The target is a DUF493 domain-containing protein from Sporocytophaga.

Target sequence: MEDKKFKGLQERLEKLSWPSIYMFKFIVPTEKEKELVDIFEGRITEKKYSQKGNYVSVTSTFAVESGDSVLHYYKEASKIEGVVAL

Starting binder: SKEKVAKIIKELVEVVYEFASTNEEKIKLFKKFGKQLKESNPDYADFIEEKVEKIISAIKNGDFKFPFLQ

Modelled complex:
């Protein structure tokens, strides 16, 4: 079930060919890192902590089967307090 | 308090410069942080928006230091 805040992303994803290599990149407060990593089932390709250690940038890049799968990951990640998608 | 919010904004600028590669990316990322911060701190929304606008302008000018966040 989608809501209107993802409509623009959904439209952009519909223009891409699938399956495709997709790069997910999020920034979260460091205490939320595990929640984010769990969404991607450990498929993390890069992590980088801020200099003060309070934020982490997490990159997960892999072959994704459809735009709907990409939306699923964004919707799940959006539930994490303080998350920002790059 | 305003002081707490200002400290958060300063750290978010530092985070944006650490994690984004281009000025366009920095601006987009900081706008997302700014929106999130206003939603979490509605009593300070005007203050946050004022600071966000100044920071976006500074990013466009290529500034690397933001003394107005002290």
């Amino acid at each position: 079930m989608e809501d209107k805040k993802f409509k623009g992303l959904q439209e952009r994803l519909e223009k891409l060919s699938w399956p495709s290599i997709y790069m997910f990149k999020f920034i979260v407060p460091t205490e939320k890192e595990k929640e984010l990593v769990d969404i991607f089932e450990g498929r993390i390709t890069e992590k980088k902590y801020s200099q003060k250690g309070n934020y982490v940038s997490v990159t997960s890049t892999f072959a994704v089967e459809s735009g709907d799968s990409v939306l699923h990951y964004y919707k799940e990640a959006s539930k994490i307090e303080g998350v920002v998608a790059l | 308090s305003k002081e707490k919010v200002a400290k958060i904004i300063k750290e978010l600028v530092e985070v944006v410069y650490e994690f984004a590669s281009t000025n366009e990316e920095k601006i987009k990322l900081f706008k997302k942080f700014g929106k999130q911060l206003k939603e979490s701190n509605p009593d300070y929304a005007d203050f946050i928006e004022e600071k966000v606008e100044k920071i976006i302008s500074a990013i466009k000018n290529g500034d690397f230091k933001f003394p107005f966040l002290q």

Every structure and outcome here is computed, and none has been confirmed by experiment.

Trial 1. The binder's Phe19, on helix 1, rests against target Ile27, residues 48 to 50, Val56 and Ser57. Its Phe33, on helix 2, touches target Ile27 and Val84. Would F19I with F33A improve predicted binding?

Result: No, a large setback. The model cannot place the binder reliably, probably because smaller side chains cannot cover the surface the two rings did.

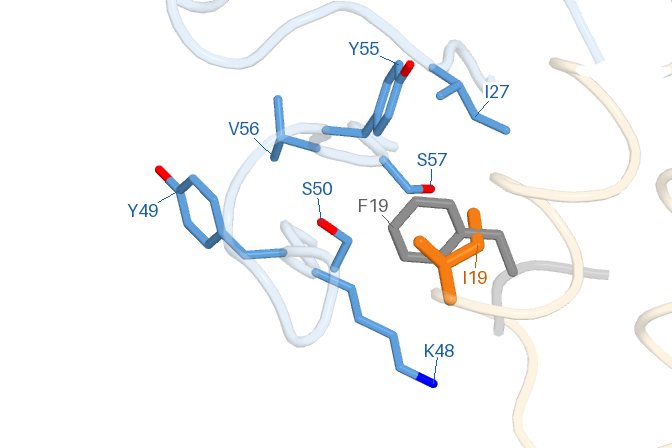
F19I beside target Ile27, Tyr49 and Val56, with the old side chain gray, the new one orange and target residues blue. Throughout, dashed lines are the polar contacts of just the one model drawn; a bond that most other predictions lack is treated as absent in the text.

Trial 2. Binder Glu14 forms a salt bridge with target Lys52, while Leu29 meets target Ile27, Val84 and Leu86. Do E14T, F19K and L29K change the modelled hold?

Result: Yes, it weakens greatly, and no dependable complex emerges. Two lysines facing largely nonpolar surface are plausible culprits.

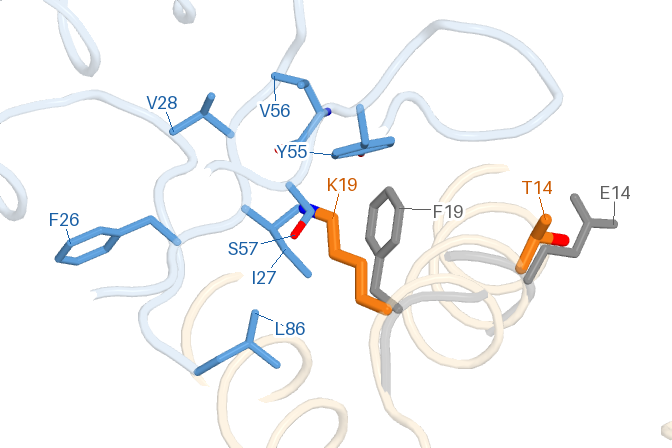
F19K and E14T, overlaid on the parent's pose, with target Ile27, Tyr55 and Val56.

Trial 3. Binder Glu11 hydrogen-bonds to target Asn54 and, like its neighbor Val15, touches target Tyr55. True or false: E11L, V15G and F19L together weaken predicted binding.

Result: True, and by a lot. The binder's position becomes uncertain. Glycine tends to destabilize helices, and losing the ring at 19 may add to the damage.

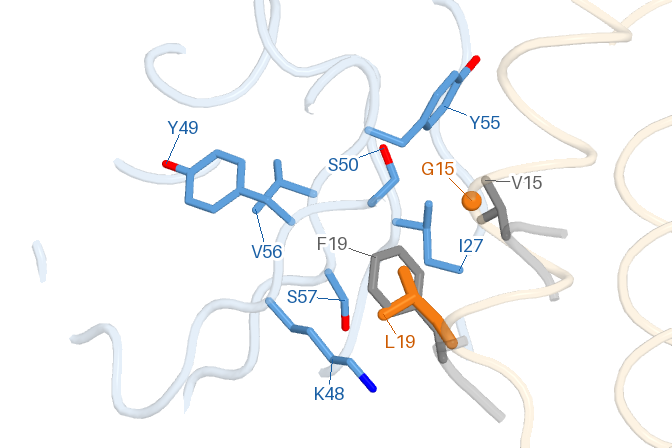
F19L and V15G with target Ile27, Tyr49 and Tyr55.

Trial 4. Binder Glu18 lies against target Ser50 and Gln51, bonding to the latter's backbone. Binder Lys32 touches target Val84 and bonds to the Ala85 backbone. Is predicted binding worse or better with E18Q and K32Q?

Result: Much better, and this becomes the parent sequence, the design that further replacements build on. Gln18 adds a hydrogen bond to the target's Tyr49 backbone, and Gln32 keeps the lysine's contacts. Binder Glu25 and Lys28 now reach target Leu86. Neutral amides may suit these exposed backbone groups because they can both donate and accept hydrogen bonds, though the two replacements share the credit.

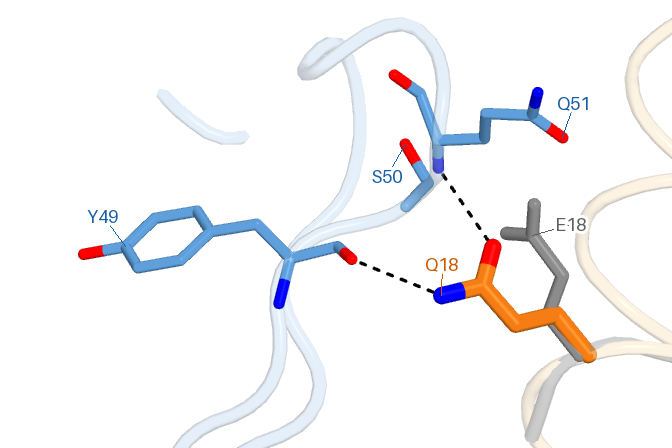
E18Q beside target Tyr49, Ser50 and Gln51.

Trial 5. Binder Lys2 has no steady partner, Leu29 covers target Ile27, Val84 and Leu86, and Gln36 touches target Gly82 and bonds to the Val83 backbone. Would you expect K2R, L29A and Q36Y to loosen the modelled hold?

Result: No, it tightens, and all three carry into the new parent sequence. Tyr36 keeps the backbone bond and spreads across target Gly82, Val83 and Val84. Ala29 only grazes the target, and Arg2 stays clear. Binder Phe19 gains a backbone hydrogen bond to target Lys25, while binder Glu14 loses its salt bridge. The smaller residue at 29 may let the helices settle differently.

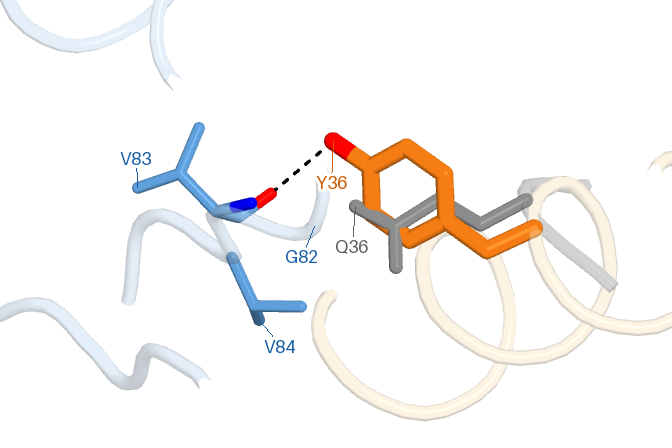
Q36Y beside target Gly82, Val83 and Val84.

Trial 6. Neither Glu24, on the binder's helix 2, nor Asp43, in one of its loops, steadily touches the target. Would E24A with D43E improve predicted binding?

Result: No, it is a lateral move, so the parent sequence stays. The new side chains also sit outside the interface, which likely explains it.

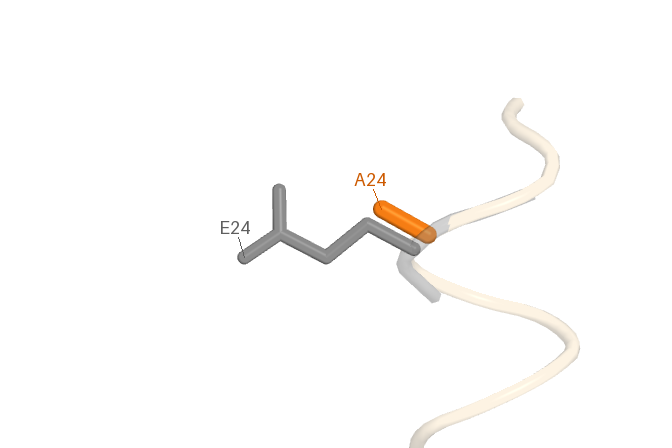
E24A, with no target residue near enough to draw.

Trial 7. Binder Glu11 now rests on target Lys52 and bonds to Asn54. Binder Lys28 touches target Leu86 and bonds to its backbone. Do E11R and K28E change the modelled hold?

Result: Yes, it is far weaker. Both hydrogen bonds go, leaving Arg11 just brushing target Lys52 and Glu28 brushing target Ala85. Each reversal may create repulsion: arginine faces a lysine, and glutamate lies near the carboxylate ending the modelled target chain at Leu86.

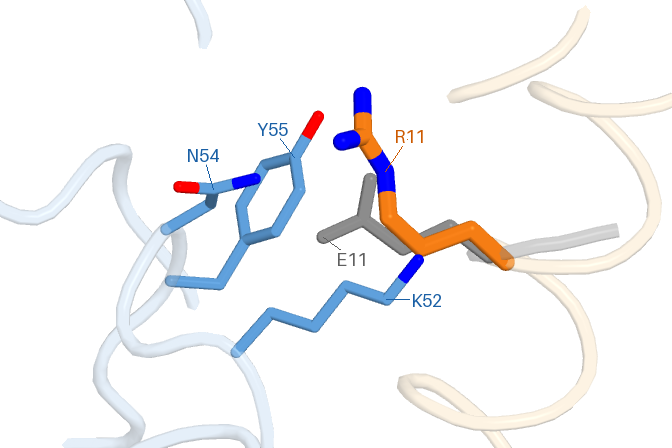
E11R near target Lys52, Asn54 and Tyr55.

Trial 8. Binder Glu11 meets target Lys52 and Asn54, whereas Asn61, on helix 3, has no regular partner. True or false: E11D with N61A weakens predicted binding.

Result: False, it hardly shifts, and the parent sequence is kept. Asp11 trades the Asn54 bond for a salt bridge with target Lys52, and Ala61 remains out of contact. Either acid seems acceptable at 11.

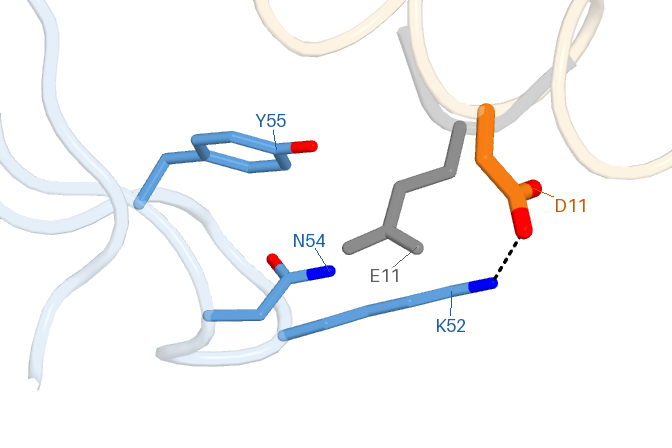
E11D near target Lys52, Asn54 and Tyr55.

Trial 9. Binder Leu12 touches target Tyr55, Phe19 spans the target strands around Tyr49 and Val56, and Phe33 meets target Ile27, Tyr55 and Val84. Is predicted binding worse or better with L12P, F19Y and F33W?

Result: Much worse. Pro12 and Trp33 keep their partners, but Tyr19 loses target Tyr49, Ser50, Tyr55 and Val56. Binder residues 18 and 36 lose bonds to the target backbone, although Glu11 gains hydrogen bonds. The added hydroxyl may fit poorly, and proline probably strains helix 1.

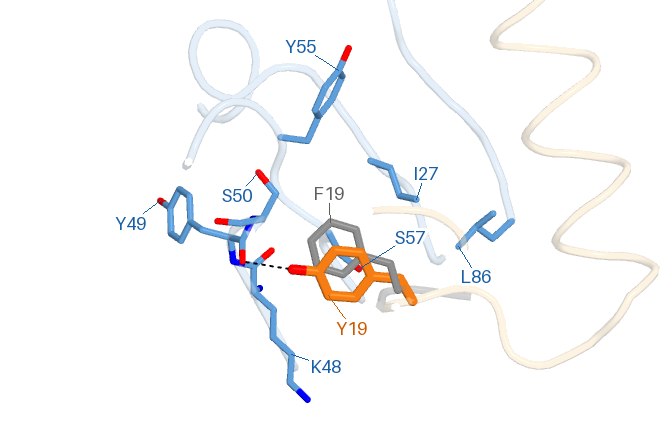
F19Y with target Ile27, Lys48 and Ser57.

Trial 10. Binder Glu11 sits by target Lys52 and Asn54, and binder Glu25 leans on target Leu86. Would you expect E11K with E25Q to loosen the modelled hold?

Result: Yes, it loosens. Gln25 still touches Leu86, but Lys11 has no lasting target contact. As with arginine, a positive charge beside the target's Lys52 looks unwelcome.

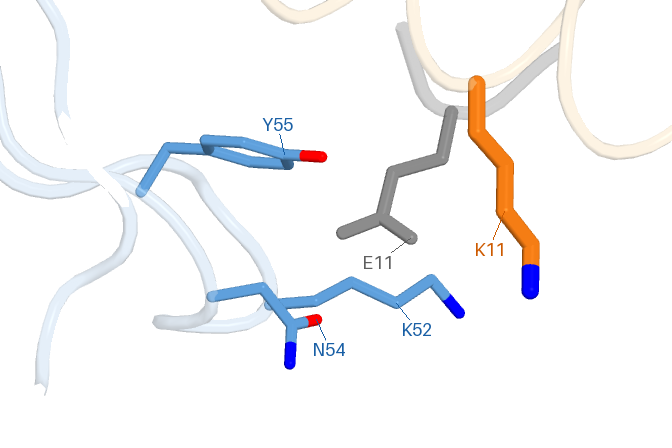
E11K near target Lys52, Asn54 and Tyr55.

Trial 11. Binder Ala20, in a loop, skims target Leu86, which Glu25 touches more fully. Binder Glu11 bonds to target Asn54. Would E11A, A20V and E25D improve predicted binding?

Result: No, a large setback, with no trustworthy arrangement of the two proteins. Alanine cannot make the side-chain bond at 11, and valine might crowd the loop, but the causes cannot be separated.

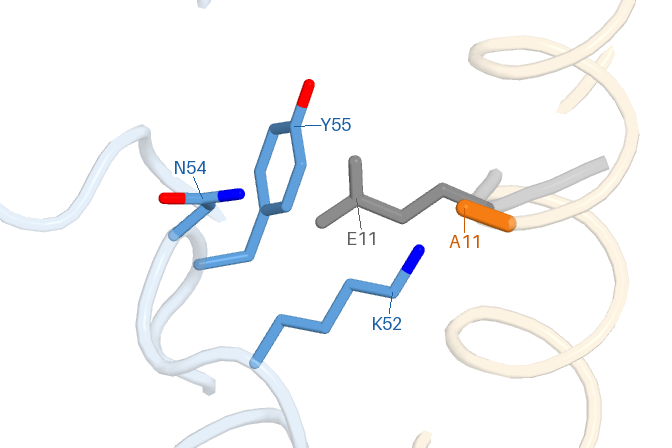
E11A, overlaid on the parent's pose, near target Lys52, Asn54 and Tyr55.

Trial 12. Binder Tyr36 covers target residues 82 to 84, while the loop residues Phe64 and Gln70 have no steady target contact. Do Y36Q, F64T and Q70N change the modelled hold?

Result: Not really, and the parent sequence remains. Gln36 covers less surface but keeps the bond to the target's Val83 backbone, and the loop replacements stay clear. That bond may matter more than the ring, so tyrosine need not explain the gain in trial 5.

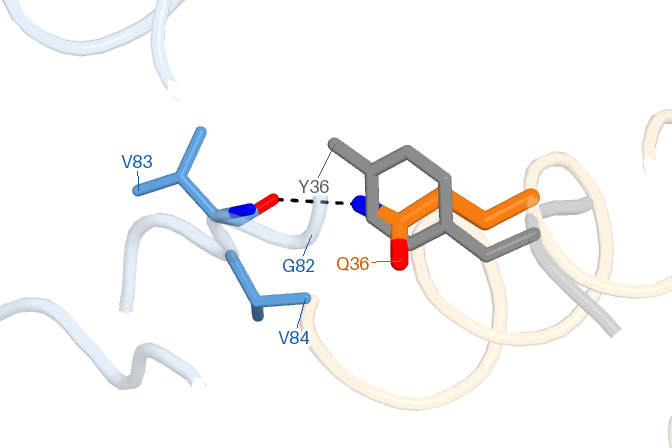
Y36Q beside target Gly82, Val83 and Val84.

Trial 13. On the binder's helix 2, Glu25 touches target Leu86, Ala29 skims Val84 and Leu86, and Gln32 bonds to the Ala85 backbone. True or false: E25F, A29R and Q32M weaken predicted binding.

Result: True, severely. The model finds no convincing fit. Arginine may be too bulky and charged for position 29, and methionine lacks glutamine's hydrogen-bonding amide.

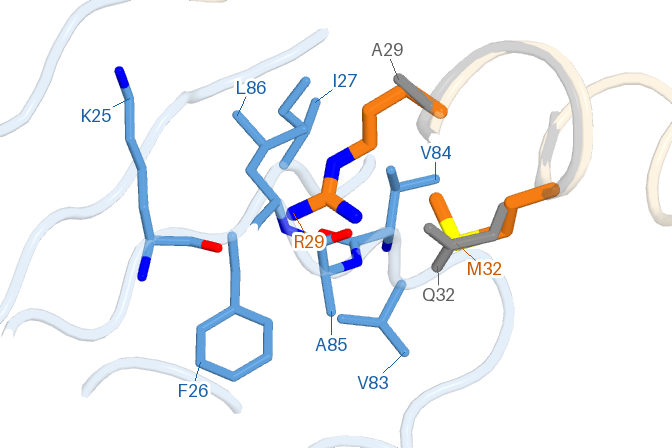
Q32M and A29R, overlaid on the parent's pose, with target Ile27, Val84, Ala85 and Leu86.

Trial 14. Binder Phe19 has the broadest footprint on the target, while Glu25 and Ala29 border target Leu86. Is predicted binding worse or better with F19L, E25L and A29T?

Result: Far worse, with the binder's placement unresolved. Leucine probably cannot match the flat ring at 19, though it is again accompanied by other changes.

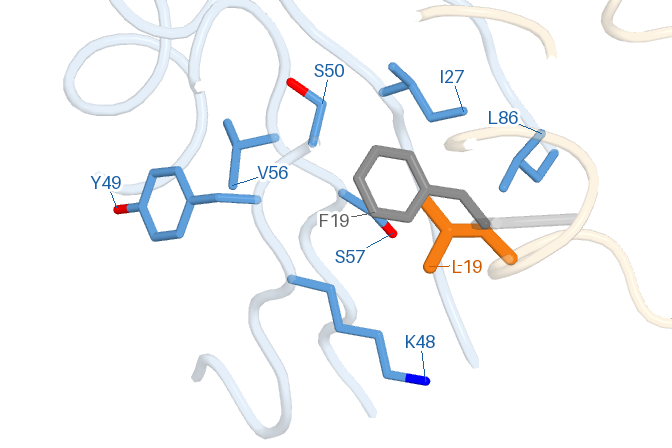
F19L with target Ile27, Tyr49 and Val56.

Trial 15. Binder Lys28 and Gln32 bond to the backbone of target Leu86 and Ala85, respectively. Would you expect K28D with Q32F to loosen the modelled hold?

Result: Yes, greatly, and no reliable complex forms. Neither new side chain can donate those hydrogen bonds, and an acid at 28 may again be repelled by the target's chain end.

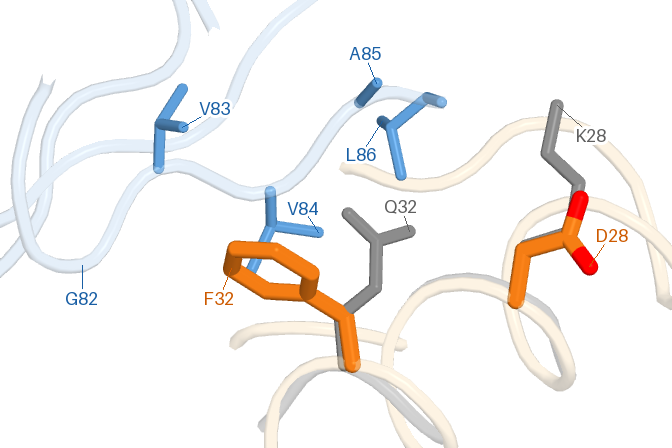
Q32F and K28D, overlaid on the parent's pose, with target Val84, Ala85 and Leu86.

Trial 16. Binder Ala29 lightly touches target Val84 and Leu86, and Tyr36 bonds to the target's Val83 backbone. Would A29V with Y36L improve predicted binding?

Result: No, a setback. Val29 sits against target Leu86, but binder Glu25 loses that contact, and Leu36 reaches only target Gly82. The missing backbone bond, which both tyrosine and glutamine supply, is a likely cause.

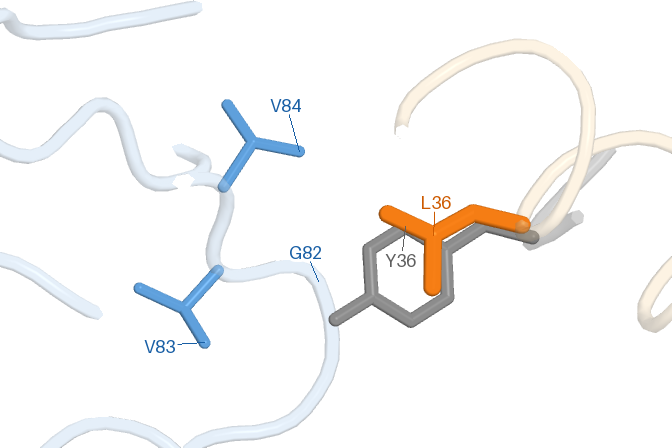
Y36L beside target Gly82, Val83 and Val84.

Trial 17. Binder Val15 rests on target Tyr55, and Gln32 touches target Val84 while bonding to the Ala85 backbone. Do V15I and Q32M change the modelled hold?

Result: Yes, it drops sharply. Both new residues keep their packing, but the Ala85 bond disappears. Binder Glu11 also leaves target Lys52, and binder Lys28 ends up near the like-charged target Arg12. Nonpolar contact seems insufficient at 32, though isoleucine's extra bulk could contribute.

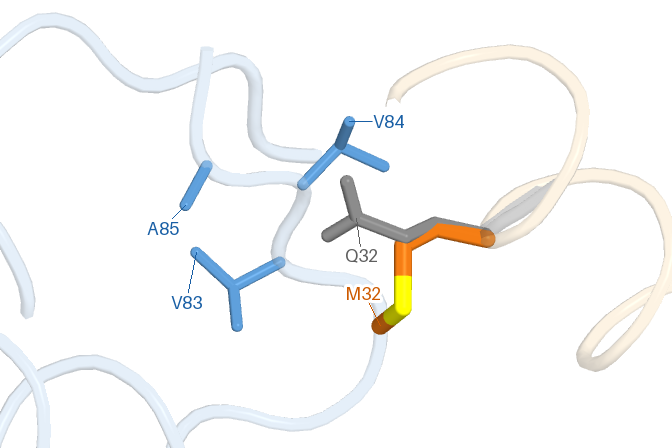
Q32M beside target Val83, Val84 and Ala85.

Trial 18. Binder Glu25 and Ala29 flank target Leu86, and Tyr36 bonds to the target's Val83 backbone. True or false: E25R, A29S and Y36F weaken predicted binding.

Result: True, by a wide margin, and the binding mode is uncertain. Phenylalanine keeps the ring but lacks the hydroxyl, consistent with a need for hydrogen bonding at 36. The other replacements could matter as much.

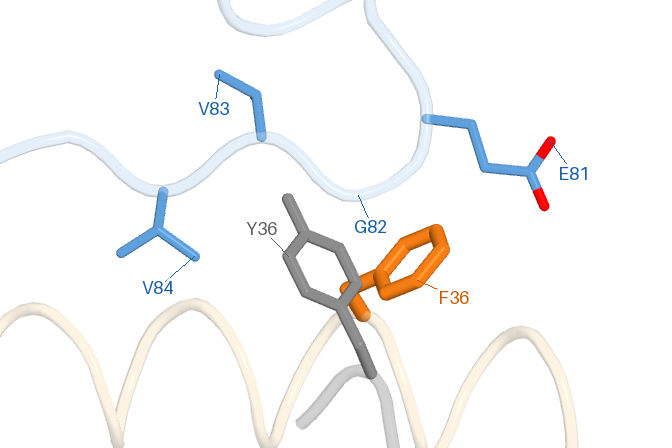
Y36F with target Glu81, Gly82, Val83 and Val84.

Trial 19. Binder Val15 and Phe33 both touch target Tyr55, and Phe33 also meets target Ile27 and Val84. Is predicted binding worse or better with V15G and F33W?

Result: Much worse, with no well-defined complex. Glycine strips away a packing side chain and likely loosens helix 1, while tryptophan may be too large.

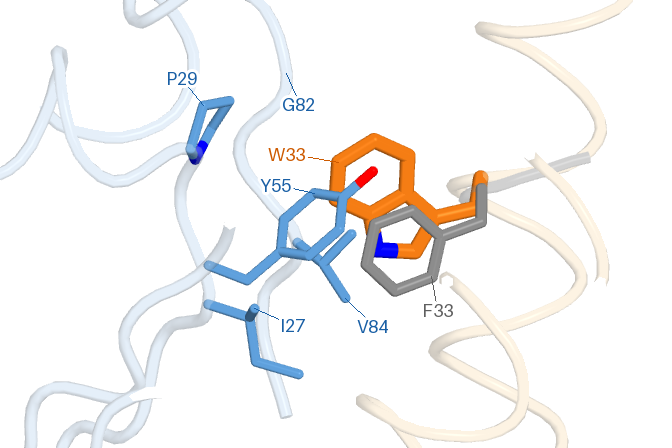
F33W with target Ile27, Tyr55 and Val84.

The best design is the one from trial 5. It carries K2R, E18Q, L29A, K32Q and Q36Y, has a confidently modelled interface, and is predicted to bind far better than the starting binder.

Final sequence: SREKVAKIIKELVEVVYQFASTNEEKIKAFKQFGKYLKESNPDYADFIEEKVEKIISAIKNGDFKFPFLQ

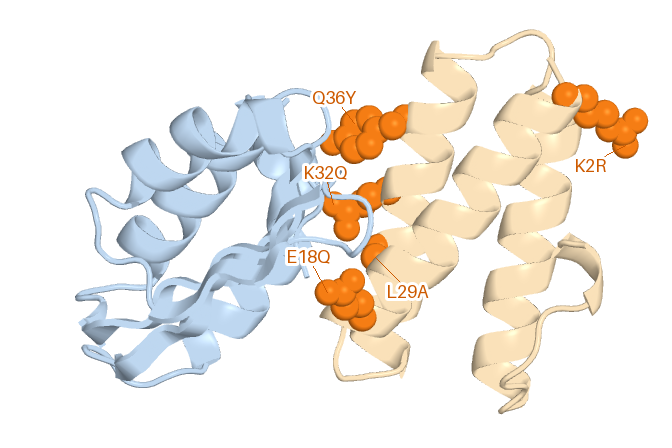
The final complex, with the target pale blue, the binder pale orange and side chains that differ from the start as orange spheres.

The predictions favor a nonpolar center on the binder: phenylalanines at 19 and 33 over target Ile27 and its neighbors, with Leu12 and Val15 against target Tyr55. Every variant that altered one of these fared far worse, though always with several replacements at once.

Around that center, they favor side chains that hydrogen-bond to the target's backbone: Gln18 to Tyr49, Lys28 to Leu86, Gln32 to Ala85, and tyrosine or glutamine at 36 to Val83. Binder position 11 does best as an acid near target Lys52, and alanine suffices at 29. Positions away from the interface, such as 24, 43 and 61, appear tolerant.

The changes the predictions argue against are a positive charge at 11, an acid at 28, nonpolar side chains at 32 or 36, and glycine or proline in the contacting stretch of helix 1.